Substitutions in a nanobody designed against Halomonas peptidase S1

Target, Halomonas peptidase S1 (possibly a single domain): MVAIQGKQGRHAWMGALVGAGLMLVGVSGAQANDLNWQATPTYGSVSLSSGFMPDPHQVSLSAGGSTQVTSSLGSGCAGYVHGGAPDVDLYYDAGSLPLHIYVESQTDTTLVINAPDGRWYCNDDAIGLDPMVSFPKAQSGMYNIWVGVWGSSDLRSATLNFTEITPR

Starting nanobody: EVQLQASGGGLVQPGGSLRLSCAASGITVPLKFPSWYRQAPGKQREVVATIILNGRTIYQDSVEGRFTISRDMAKNTVYLQMNSLKPEDTAVYFCNALDPDGSSEGYWGQGTQVTVSS

The site was a patch of strands and adjoining loops. The binder's Phe33 lay against target Tyr91, Tyr92 and Asp93, while its framework reached target Trp37, Pro116, Asp117 and Met142. Numbering is sequential along each chain, rather than by an antibody scheme. All structures and outcomes here were computed, not measured.

Trial 1. F33M+I58F was computed to be unfavorable. In CDR1, Phe33 had covered target residues 91–93, whereas Ile58 in CDR2 only grazed target Ser140. Flexible methionine may replace a flat ring poorly, but the variant had no reliable pose to confirm this, and the starting sequence remained the working design.

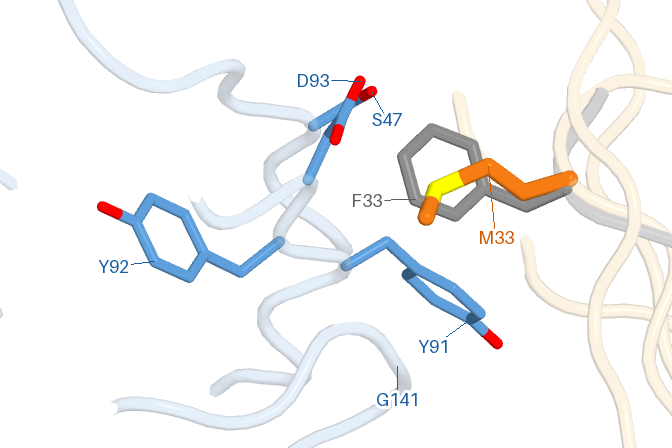
F33M overlaid on the earlier pose near target Tyr91, Tyr92 and Asp93, with the old side chain gray, the new one orange and target residues blue. These views use one predicted model apiece and draw its polar contacts as dashes; a bond that most other predictions lack is treated as absent in the text.

Trial 2. With F33V+N96M+G106E, predicted affinity fell sharply. Valine offered less surface than Phe33, and methionine gave up the amide of CDR3 Asn96, which had hydrogen-bonded to target Tyr91. Glutamate added charge where Gly106 had skimmed target Ser45 and Tyr91. No dependable pose emerged to separate these effects.

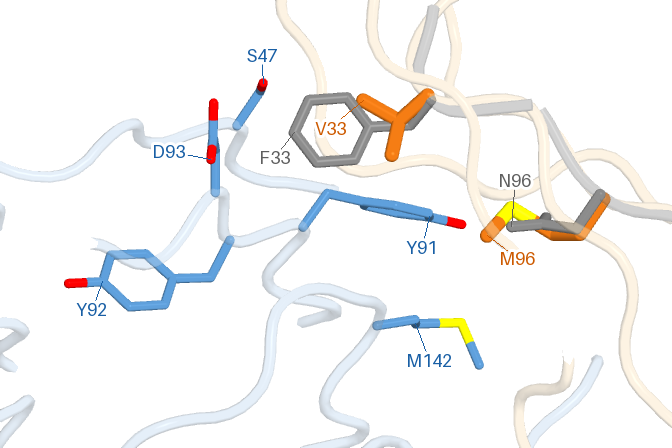
F33V and N96M overlaid on the earlier pose, with target Tyr91, Asp93 and Met142.

Trial 3. F33R+L53G+S104T was computed to be strongly unfavorable, and its placement was uncertain. Arginine put a charge against the target's tyrosines, and glycine removed a CDR2 leucine that brushed target Ser49 and Asp93. Threonine added branching at CDR3 Ser104, which had packed and hydrogen-bonded against target Ser45.

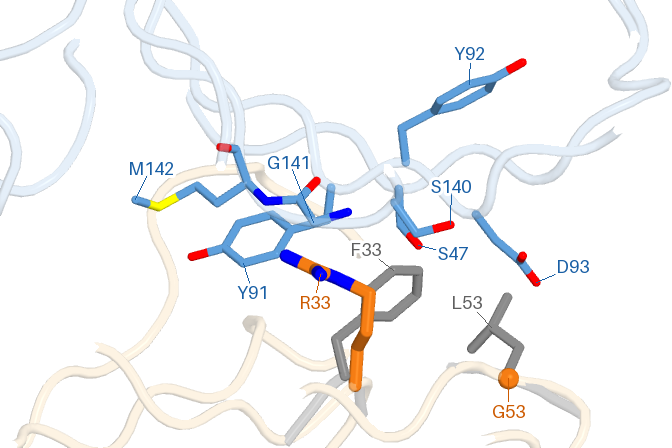
F33R and L53G on the earlier pose, near target Ser49, Tyr91 and Asp93.

Trial 4. Predicted affinity dropped steeply for L98M+G106D. Leu98 in CDR3 had rested on target Tyr91, with Gly106 close by. A more flexible chain or an acid beside that ring could have been costly, though the model could not place the variant convincingly.

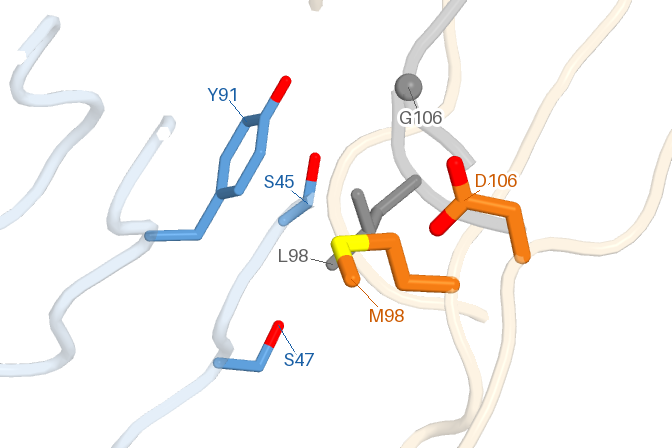
L98M and G106D with target Ser45, Ser47 and Tyr91.

Trial 5. I52R+L53K brought a large fall in predicted affinity. Both CDR2 positions bordered target Asp93, with Ile52 packed against it. Positive charges might seem suitable, but binder Arg56 already formed a salt bridge there, so crowding of like charges was possible. The pose was too uncertain to tell.

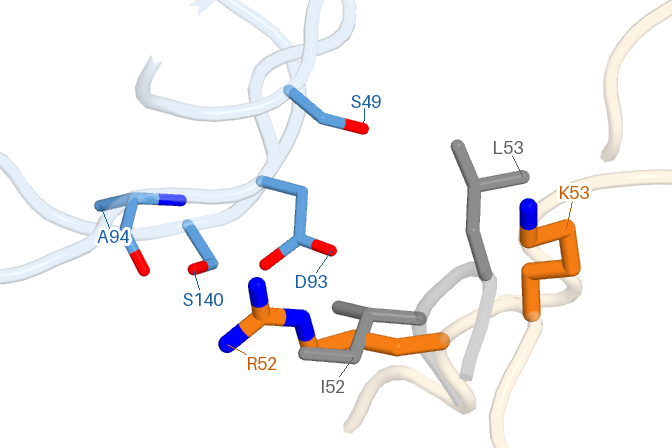
I52R and L53K overlaid on the earlier pose beside target Ser49 and Asp93.

Trial 6. F33D+I58P was computed to be very unfavorable, again without a trustworthy pose. Aspartate replaced the ring with a negative charge next to target Asp93, inviting repulsion. Proline, at a position that had hardly met target Ser140, may have distorted the binder's backbone.

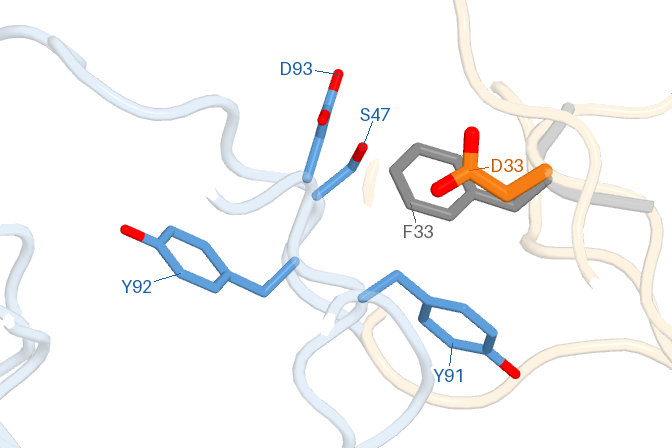
F33D on the earlier pose, facing target Tyr91, Tyr92 and Asp93.

Trial 7. For I52A+L53R+G106E, predicted affinity fell a long way. Alanine shortened the side chain lying on target Asp93, arginine added charge beside it, and position 106 again became acidic. With no credible pose, the cause stayed unclear.

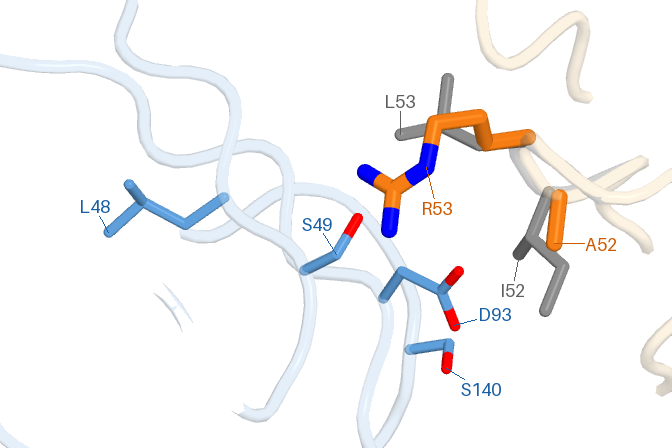
I52A and L53R overlaid on the earlier pose, with target Ser49, Asp93 and Ser140.

Trial 8. L98Y+S104G proved strongly unfavorable in the computation and gave no well-defined complex. Tyrosine may have been too large for leucine's place on target Tyr91, while glycine could have loosened CDR3 at target Ser45. The starting sequence was still the working design.

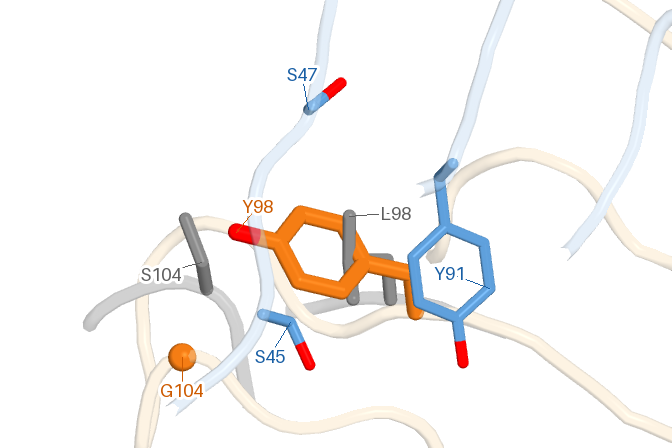
L98Y and S104G near target Ser45, Ser47 and Tyr91.

Trial 9. With I58S+G106K, predicted affinity rose. Ser58 stayed marginal at target Ser140, but Lys106 formed a salt bridge with target Asp89 and hydrogen bonds to the backbone of target Trp37 and Ala39. The pose shifted: binder Arg56 gained a bond to target Ala94, while binder Asn96 lost its bond to Tyr91 and binder Arg45 lost two to the target backbone. Lysine probably drove the gain, and nearby Asp89 might also explain why acids at 106 had fared badly. This became the working design.

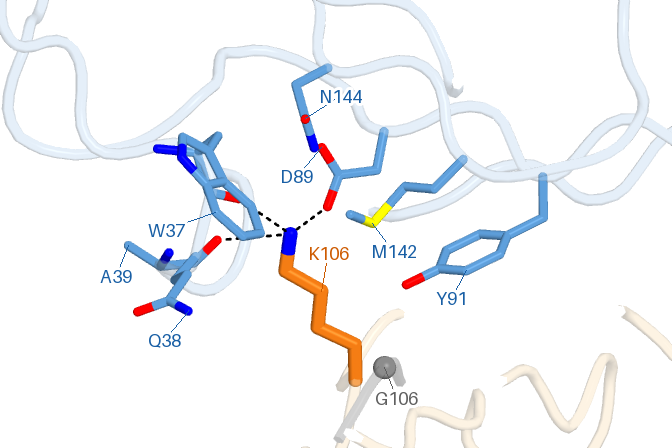
G106K with target Trp37, Ala39 and Asp89.

Trial 10. S58G+S104Y was computed to be unfavorable. Ser104 had packed on target Gly44 and Ser45 and hydrogen-bonded to the latter, whereas tyrosine merely brushed Ser45, suggesting a poor fit for the ring. Gly58 lost touch with the target, the binder moved, and its Arg56 lost the Ala94 bond. Neither substitution was kept.

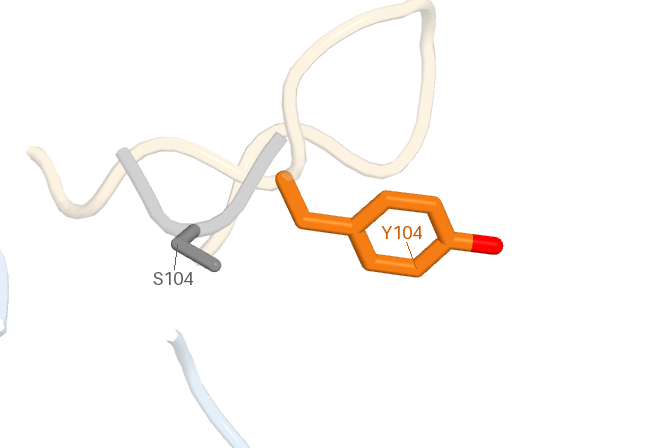
S104Y with the old binder laid onto the new pose and no target residue near enough to draw.

Trial 11. V29S+P34T+I52T raised predicted affinity greatly. CDR1 positions 29 and 34 made no lasting target contact before or after, and Thr52 packed on target Asp93 as isoleucine had. New packing appeared between binder Phe33, Thr50 and Lys106 and target Gly141, Ser140 and Gln38, respectively, although binder Ser104 eased off Ser45. Polar threonine may suit an aspartate neighbor, or replacing proline may have let CDR1 settle. All three substitutions entered the working design, with their shares unresolved.

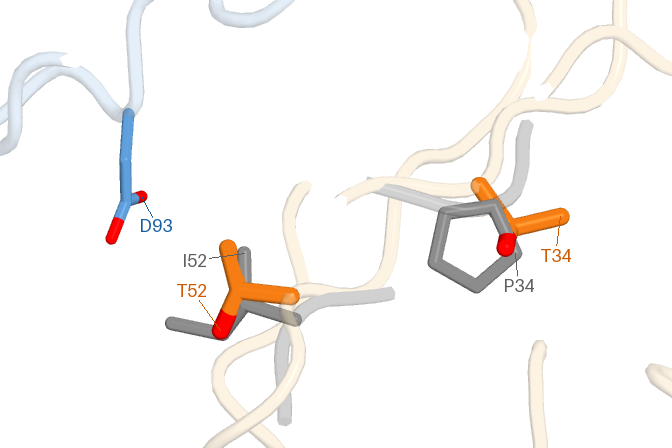
I52T and P34T with target Asp93.

Trial 12. R56S+D99G was computed to be favorable and was carried forward. In CDR2, Ser56 traded arginine's packing and salt bridge with target Asp93, plus its Ala94 bond, for a hydrogen bond to Asp93. Position 99 in CDR3 had no steady contact either way. The contacts did not explain the gain, but the salt bridge was evidently dispensable here.

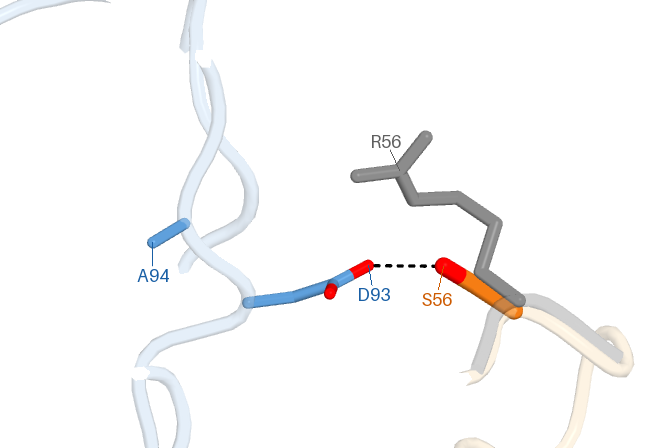
R56S beside target Asp93 and Ala94.

Trial 13. Predicted affinity fell heavily with L98I+S104G. Ile98 still packed on target Tyr91, and Gly104 skimmed the same target residues as serine, but binder Phe33 lost its packing on Asp93. Altered branching or a looser CDR3 may have disturbed the neighboring fit. Both substitutions were dropped.

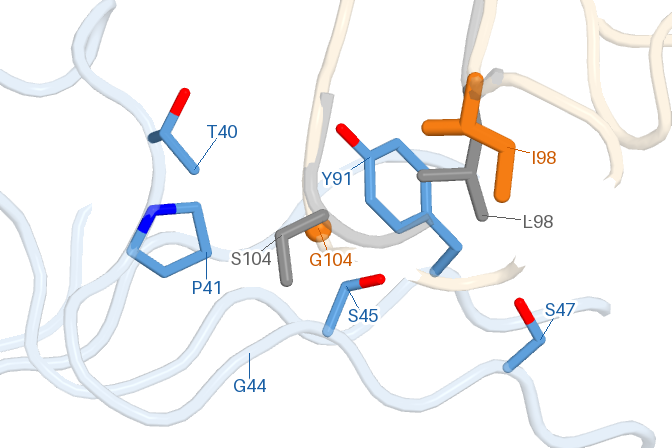
L98I and S104G with target Thr40, Pro41, Gly44, Ser45 and Tyr91.

Trial 14. F33M+T50I was computed to be highly unfavorable and was not adopted. The pose shifted, yet Met33 kept all of phenylalanine's partners, and Ile50 in CDR2 still lay on target Ser140. Contacts alone left the loss unexplained, though the missing ring or hydroxyl may have mattered.

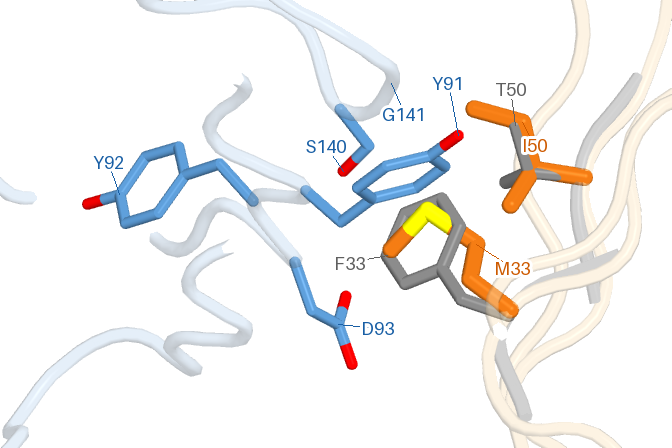
F33M and T50I near target Tyr91, Asp93 and Ser140, with the old binder laid onto the new pose.

Trial 15. T52I+E105D sent predicted affinity far down. The binder repositioned, leaving Ile52 on target Trp37 instead of Asp93, and the Phe33–Asp93 and Thr50–Ser140 contacts disappeared. In CDR3, the shorter Asp105 lost glutamate's light touch on target Thr40. This was consistent with a preference for threonine at 52, without isolating it.

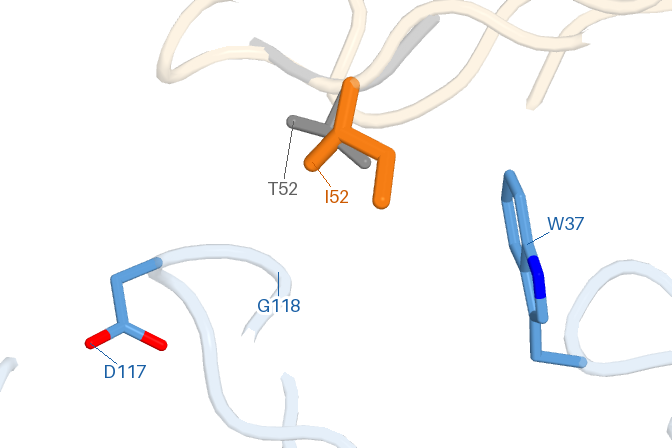
T52I near target Trp37, Asp117 and Gly118, with the old binder laid onto the new pose.

The best design came from trial 12 and carried V29S+P34T+I52T+R56S+I58S+D99G+G106K. Its interface was modelled confidently, with predicted affinity far above the start.

Final nanobody: EVQLQASGGGLVQPGGSLRLSCAASGITSPLKFTSWYRQAPGKQREVVATITLNGSTSYQDSVEGRFTISRDMAKNTVYLQMNSLKPEDTAVYFCNALGPDGSSEKYWGQGTQVTVSS

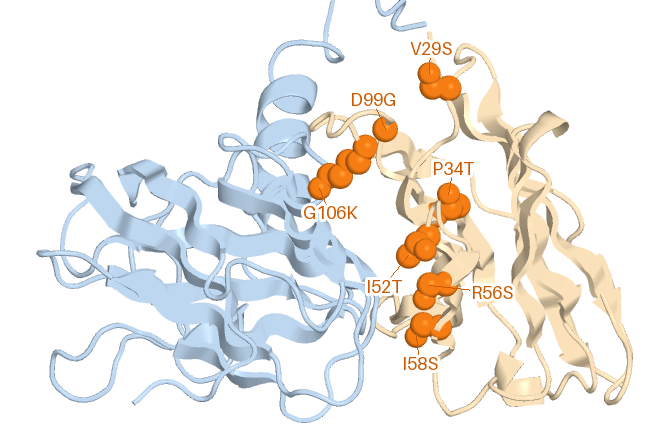
The final complex, with the target pale blue, the binder pale orange and side chains that differ from the start as orange spheres.

The predictions favored an aromatic Phe33 over target residues 91–93, Leu98 on target Tyr91, and a long, positive Lys106 reaching target Asp89. In CDR2 they favored small hydroxyl side chains: Thr52 and Ser56 at target Asp93, and Thr50 and Ser58 at target Ser140. The unchanged framework supplied the rest, with binder Arg45 and Trp108 on target Trp37, Val47 on target Pro116, Tyr37 bonded to target Met142, and Asp61 paired with target Lys137.

Since substitutions always came in groups, the cautions are tentative. The predictions argued against replacing Phe33 or Leu98, putting an acid at 106, adding positive charge at 52 or 53, and exchanging Ser104 for either glycine or a larger residue.